The target is a carboxymuconolactone decarboxylase family protein from Rhodospirillales.

Target sequence: MPIFNVHTLESAPEQSREVMGKVETQFGFLPNIYAVLSESPAVIKAYTSLSNLLGNTTFSRPEQQLMLLTISAANGCEYCVAAHTVVGKRAKLDPAVIEAVRYGHSIEDARLKALHRFTLLIVESRGNVSGAEIDTFMAAGFSKEQVLEVVLAASLKTLSNYINHFAETPLDDAFLEEAWEAPLANIA

Starting minibinder sequence: HELSKAEQQLANLDKAMAQQEAKDKKRKRLRELEKEAGGPGNLSPEWFEVLAQLKELEKKYPPYYDP

Backbone model:
Amino acid sequence: MPIFNVHTLESAPEQSREVMGKVETQFGFLPNIYAVLSESPAVIKAYTSLSNLLGNTTFSRPEQQLMLLTISAANGCEYCVAAHTVVGKRAKLDPAVIEAVRYGHSIEDARLKALHRFTLLIVESRGNVSGAEIDTFMAAGFSKEQVLEVVLAASLKTLSNYINHFAETPLDDAFLEEAWEAPLANIA
Amino acid sequence: HELSKAEQQLANLDKAMAQQEAKDKKRKRLRELEKEAGGPGNLSPEWFEVLAQLKELEKKYPPYYDP
Repeated sequence: MPIFNVHTLESAPEQSREVMGKVETQFGFLPNIYAVLSESPAVIKAYTSLSNLLGNTTFSRPEQQLMLLTISAANGCEYCVAAHTVVGKRAKLDPAVIEAVRYGHSIEDARLKALHRFTLLIVESRGNVSGAEIDTFMAAGFSKEQVLEVVLAASLKTLSNYINHFAETPLDDAFLEEAWEAPLANIA
Repeated sequence: HELSKAEQQLANLDKAMAQQEAKDKKRKRLRELEKEAGGPGNLSPEWFEVLAQLKELEKKYPPYYDP
């Protein structure tokens, strides 16, 4: 049996249930990541808070999904790559860009290329980016505010990416058509 | 006309995104008006009207959550 439960509203801790209900209303089902996170009211509340704050930034919907997809692919989270492929397509992220991130191809659009590149640098260096790298990102049309918000996105997605790894979160039916296998190099 | 389970779930997602986009348009307009004002003491009547509209949307539409 898996160590971590895919909770229902009935099995979850009481203090998680209000947030679980709000998420379920939005999607029409409760995504399995939220069901797993509900084991800790603190964790599910932190995740939903960070998600809402990222959603209210000046990044466009496609840009937000590009960051979340980039971070998830870099961390090898198969659940989140599938989920953000579905959500990214609905948010009008260009399918060619999605394909590029999933399979390691170049991105042609200069602004999205810079966002993808800087997001990767943040994740892979664990934040140890240079002033020159920050300047290059901002020169592509991003603000100092947005530099910090890339880290907000990385914090949000690393939380779910890490938990999905050891909880072995099952992929929801809604996301099955976009299933993705992490490259062997990314798994180690 | 009946929708499959998957089509209904995608429709719910589209609805949530449209709600978020409505809020985004108000936030963008607020930032534009702030730039035109050059400082908080010069905010136009339109700024306060758009802020009220955003607050009404926030009451009407729940926060957006990513999976």

All structures and binding effects described here are computed, not measured.

## Trial 1: Asn12→Gly

Asn12, in the binder's helix, packs against target Phe27 and hydrogen-bonds to its backbone. If Asn12→Gly is introduced, the predicted verdict for binding is improvement, and the mutant becomes the parent sequence.

Gly12 only grazes the target, but binder Lys5, Ala6 and Gln9 gain contacts with target Asp173, while binder Leu13 and Met17 leave target Val87. Removing the side chain probably lets the helix settle into a better position.

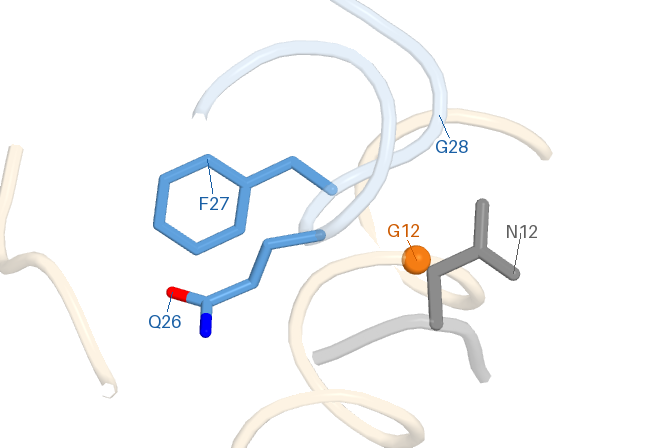
Asn12→Gly beside target Gln26, Phe27 and Gly28, with the old side chain gray, the new residue orange and the target blue. Throughout, dashed lines are the polar contacts of just the one model drawn; the discussion ignores those that don't recur across predictions.

## Trial 2: Leu13→Ile + Lys15→Arg + Glu21→Asp

On the binder's helix, Leu13 packs against target Phe27 and Phe29, while Lys15 and Glu21 have no lasting partner. The predicted annotation for the trio is affinity-enhancing, and all three are carried forward.

Ile13 additionally reaches target Phe175, Asp21 forms a salt bridge with target Arg61, and Arg15 brushes the surface around target Gln26. Fuller hydrophobic packing and the new charge pair could both contribute.

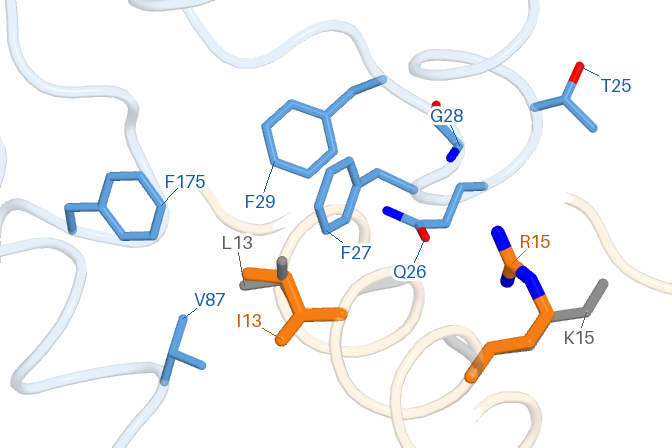
Leu13→Ile + Lys15→Arg near target Gln26, Phe27, Phe29 and Phe175.

## Trial 3: Asp14→Tyr + Ala16→Lys

Binder Asp14 forms a salt bridge with target Arg90, and binder Ala16 rests on target Gln26 and Phe27. With these mutations, predicted binding weakens, so the parent sequence stays.

Tyr14 packs on Arg90 but cannot pair with its charge, and Lys16 loses Phe27. Binder Gln20 also drops its hydrogen bonds to target Gly55 and Asn56. The missing salt bridge or the bulk at position 16 may be responsible.

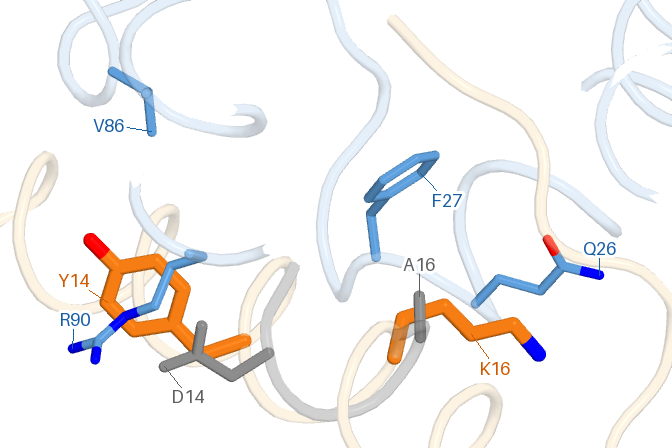
Asp14→Tyr + Ala16→Lys with target Gln26, Phe27, Val86 and Arg90.

## Trial 4: Lys5→Pro + Met17→Leu

Lys5, near the start of the binder's helix, touches target Asp173. Binder Met17 packs on target Val87, Arg90 and Ala91, and its backbone hydrogen-bonds to target Arg61. The expected effect on affinity is beneficial, and both mutations join the parent sequence.

Pro5 keeps the Asp173 contact, and Leu17 packs on Arg61, Arg90 and Ala91. The contacts offer no clear explanation, though proline is often tolerated at a helix's start and leucine is less flexible than methionine.

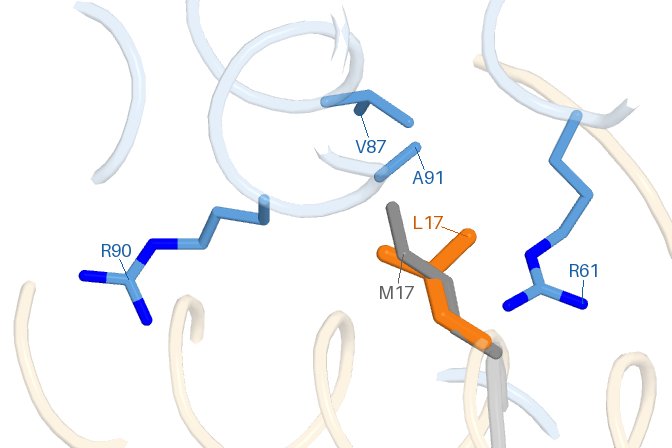
Met17→Leu among target Arg61, Val87, Arg90 and Ala91.

## Trial 5: Leu10→Gly + Leu17→Phe

Binder Leu10 packs on target Arg90 and Ala174, and binder Leu17 on target Arg61, Arg90 and Ala91. If both mutations are introduced, the predicted verdict is severe impairment, and neither is kept.

Gly10 trades its packing for a backbone hydrogen bond to Arg90. Phe17 adds target Val87, but binder Ile13 loses target Phe29 and Phe175. A cavity at position 10, extra bulk at 17, or both may unseat the helix.

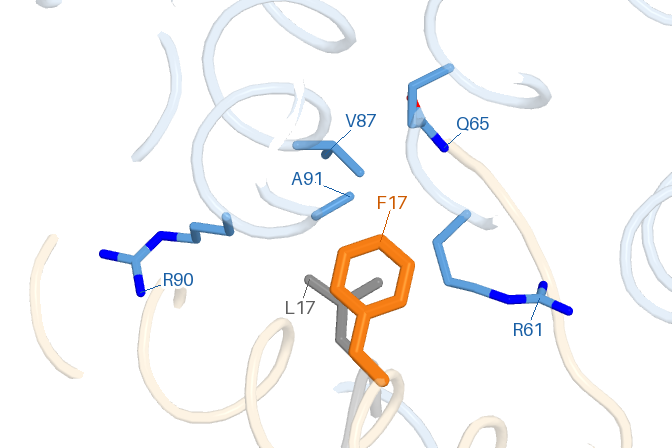
Leu17→Phe with target Arg61, Gln65, Val87, Arg90 and Ala91.

## Trial 6: Ala6→Pro + Arg27→Lys

Binder Ala6 touches target Asp173, while binder Arg27, farther along the helix, packs on and hydrogen-bonds to target Asn56. The pair is annotated as affinity-reducing in the prediction and is dropped.

Pro6 still touches Asp173. Lys27 keeps the hydrogen bond without the packing, and binder Gln20 loses its bonds to target Gly55 and Asn56. Lysine may cover this patch less well, or a second proline may strain the helix.

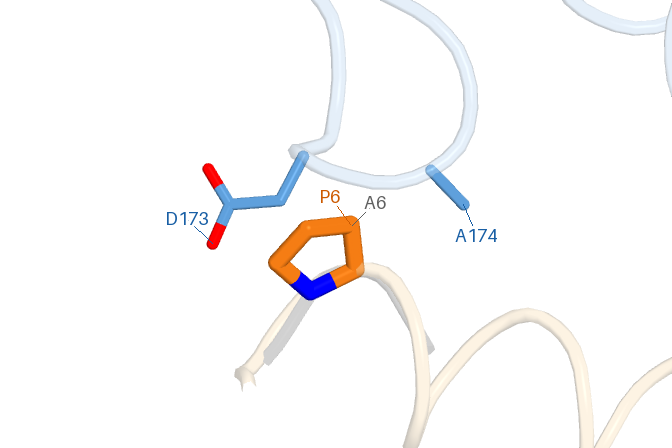
Ala6→Pro next to target Asp173 and Ala174.

## Trial 7: Ala16→Asp

Binder Ala16 lies against target Gln26 and Phe27. With Ala16→Asp, modelled binding weakens, and alanine stays.

Asp16 gains a hydrogen bond to Gln26, but binder Ile13 loses Phe27 and binder Gln20 again releases target Gly55 and Asn56. Taken with Lys16, this suggests that the site prefers a small, uncharged side chain.

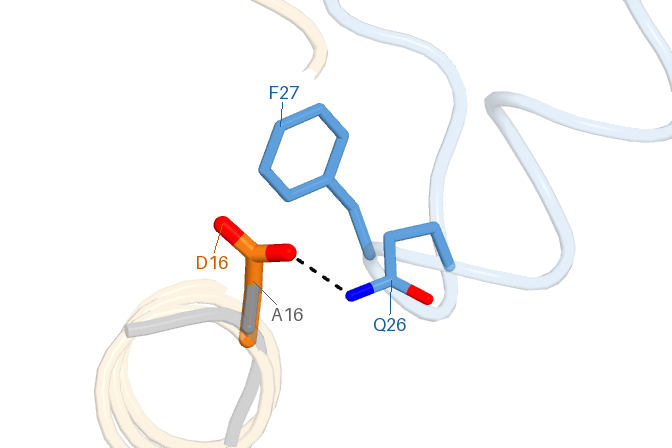
Ala16→Asp against target Gln26 and Phe27.

## Trial 8: Asp24→Gly + Arg31→Lys

Binder Asp24 forms a salt bridge with target Arg61, and binder Arg31 packs on target Thr58. The computed effect on affinity is detrimental, leaving the parent sequence unchanged.

Lys31 retains Thr58, whereas Gly24 has no lasting contact. The lost charge pair and glycine's poor helix propensity are plausible causes, though a contribution from Lys31 cannot be excluded.

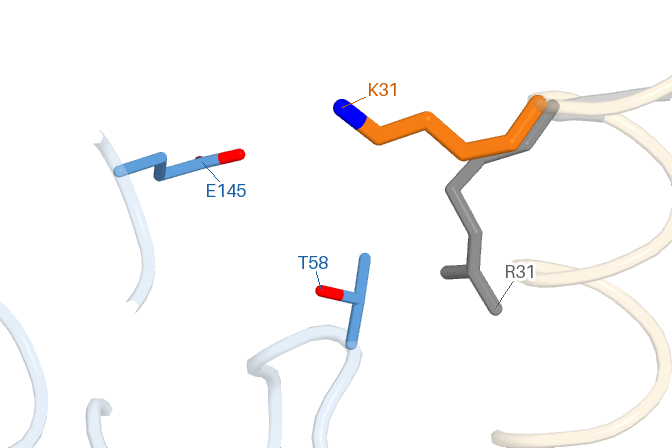
Arg31→Lys near target Thr58 and Glu145.

## Trial 9: Gly12→Val

Binder Gly12 makes only glancing contact with target Gln26 and Phe27. If valine is introduced here, the predicted verdict is major impairment, so glycine remains.

Val12 packs on target Phe27 and Gly28, but binder Ala6 and Gln9 lose contacts with target Asp173, and binder Leu10 leaves target Ala174. Like the original asparagine, valine seems to prop the start of the helix away from the target.

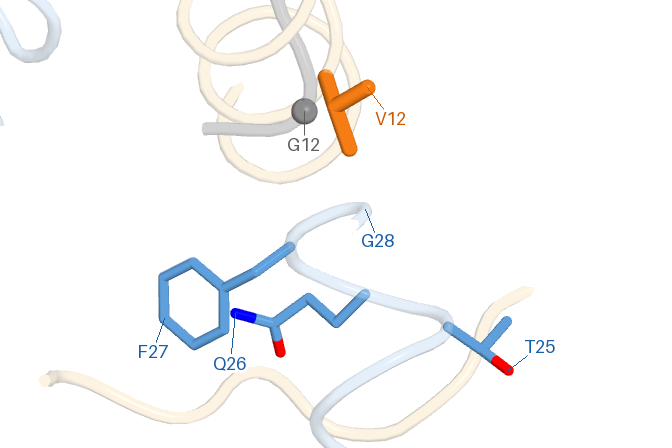
Gly12→Val facing target Thr25, Gln26, Phe27 and Gly28.

## Trial 10: Tyr65→Phe + Pro67→Val

In the binder's C-terminal loop, Tyr65 packs on target Lys22, Val23, Gln26, Thr48 and Asn52. Binder Pro67 packs on target Ala83, Val87 and Phe175, with backbone hydrogen bonds to target Tyr47, His84 and Lys157. The predicted annotation is roughly affinity-neutral, and the parent sequence stands.

Phe65 reproduces the tyrosine's contacts, suggesting that the hydroxyl is dispensable. Val67 exchanges Val87 and His84 for target Phe27 and Tyr79, apparently an even trade.

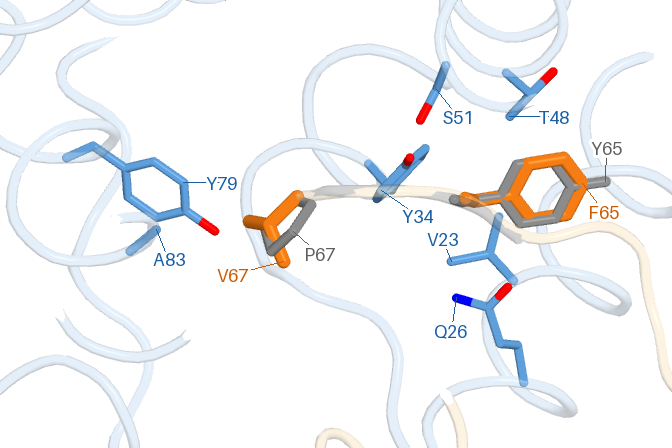
Tyr65→Phe + Pro67→Val with target Val23, Gln26, Thr48, Tyr79 and Ala83.

## Trial 11: Leu10→Tyr + Arg15→Tyr + Asp21→Leu

Binder Leu10 packs on target Arg90 and Ala174, binder Arg15 hydrogen-bonds to the backbone of target Gln26, and binder Asp21 pairs with target Arg61. With all three mutations, binding is expected to weaken, and none is retained.

Tyr10 adds target Val86 and a hydrogen bond to the Ala174 backbone. Tyr15 and Leu21 merely skim their old partners, and binder Gln20 loses its hydrogen bonds. The polar losses probably outweigh any gain at position 10.

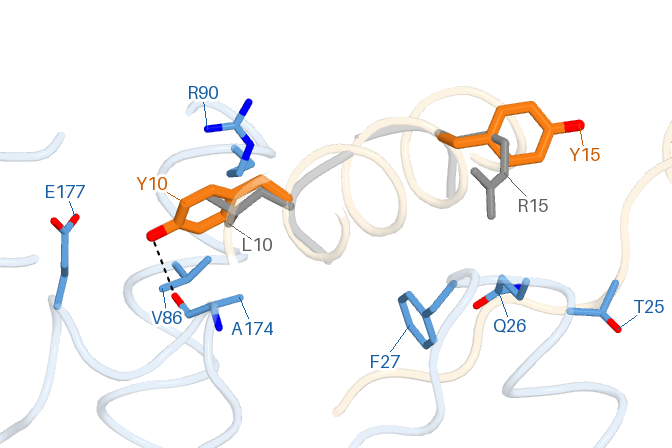
Leu10→Tyr + Arg15→Tyr near target Gln26, Val86, Arg90 and Ala174.

## Trial 12: Pro63→Ser

Pro63, in the binder's loop, lightly brushes target Gln26 and Asn52. Little or no effect on affinity is expected from Pro63→Ser, and proline is kept.

Ser63 is just as peripheral, which likely explains the tolerance.

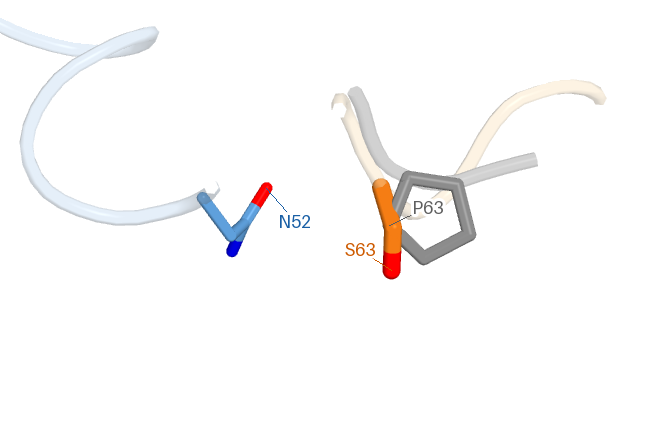
Pro63→Ser beside target Asn52.

## Trial 13: Arg27→Glu

Binder Arg27 lies against target Asn56 and hydrogen-bonds to it. If Arg27→Glu is introduced, the computed verdict is impairment, so arginine stays.

Glu27 finds no stable partner, and other contacts are unchanged. Arginine's long reach and hydrogen-bond donors seem to suit Asn56 better than a shorter acid does.

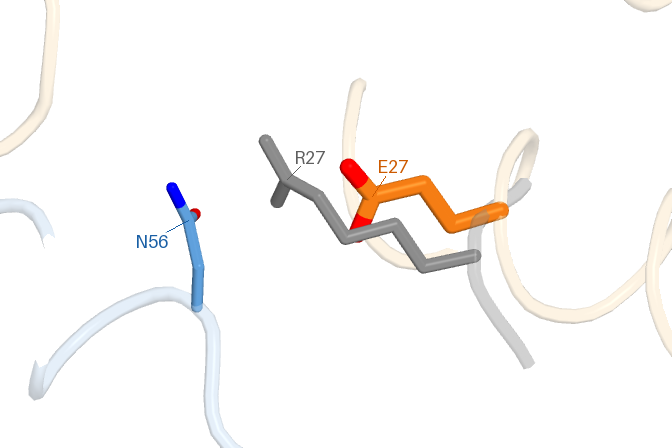
Arg27→Glu near target Asn56.

## Trial 14: Gln9→Arg + Asp66→Ser

Binder Gln9 packs on target Phe29 and Ala174 and hydrogen-bonds to the backbone of target Asp173 and Ala174. Binder Asp66, in the loop, hydrogen-bonds to target Gln65 and packs on target Leu68 and His84. The predicted annotation is affinity-reducing, and both mutations are discarded.

Arg9 swaps those hydrogen bonds for a salt bridge with Asp173. Ser66 keeps only the loop's backbone bonds to target Tyr34 and Ser51. The new charge pair apparently cannot offset the losses at the two sites.

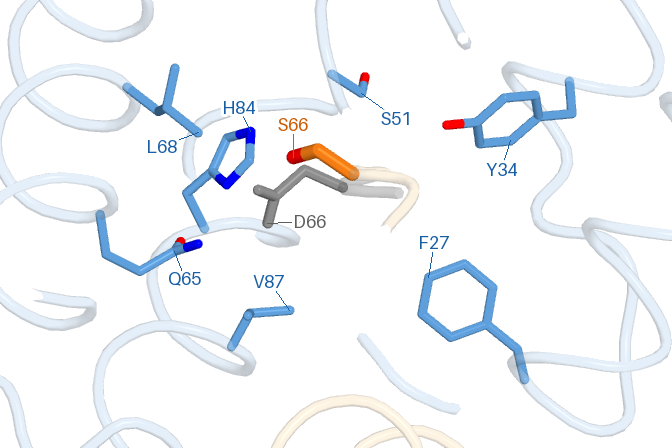
Asp66→Ser among target Tyr34, Ser51, Gln65, Leu68 and His84.

## Trial 15: Ile13→Phe + Pro67→Trp

Binder Ile13 sits against target Phe27, Phe29 and Phe175, and the binder's terminal Pro67 against target Ala83, Val87 and Phe175. With both mutations, predicted binding weakens sharply, and the parent sequence stays.

Trp67 spreads onto target Phe27, Phe29, Pro31 and Tyr79, while Phe13 leaves Phe29 and Phe175 for target Val87 and Arg90. The two large rings may compete for the same hydrophobic space, though neither is tested alone.

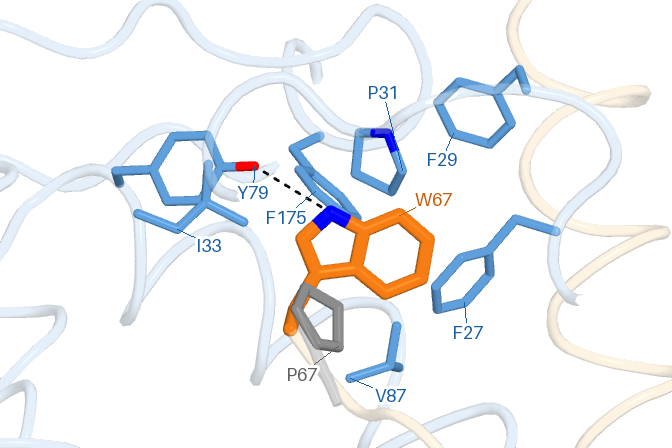
Pro67→Trp among target Phe27, Phe29, Pro31, Tyr79, Val87 and Phe175.

## Final design

The best design comes from trial 4 and carries Lys5→Pro + Asn12→Gly + Leu13→Ile + Lys15→Arg + Met17→Leu + Glu21→Asp. It is predicted to bind far better than the starting sequence, with a confidently modelled interface.

Final sequence: HELSPAEQQLAGIDRALAQQDAKDKKRKRLRELEKEAGGPGNLSPEWFEVLAQLKELEKKYPPYYDP

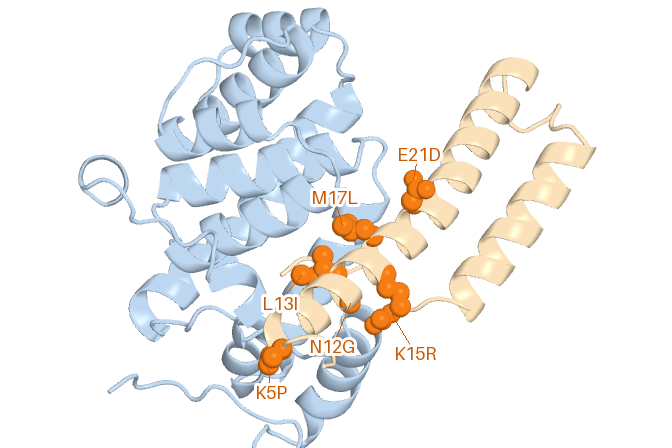
The final complex, with the target pale blue, the binder pale orange and side chains that differ from the start as orange spheres.

## What the target wants

The predictions favor a closely seated helix, with glycine at binder position 12 and alanine at 16 facing target Gln26 and Phe27. Medium aliphatic side chains suit positions 10, 13 and 17, covering target Phe29, Phe175 and Arg90.

Around this core, they favor acids at binder position 14 for target Arg90, and at 21 and 24 for target Arg61. Binder Gln9 and Arg15 bond to the target's backbone, and binder Gln20 and Arg27 to target Asn56. The binder's loop is best served by an aromatic ring at 65, aspartate at 66 and a compact hydrophobic residue at 67, while 63 tolerates serine. Many of these preferences rest on combined mutations.

The predictions disfavor bulk at 12, charge at 16, an acid at 27 and large rings at 13 and 67 together. A new local contact tends not to pay when it costs the helix its other contacts.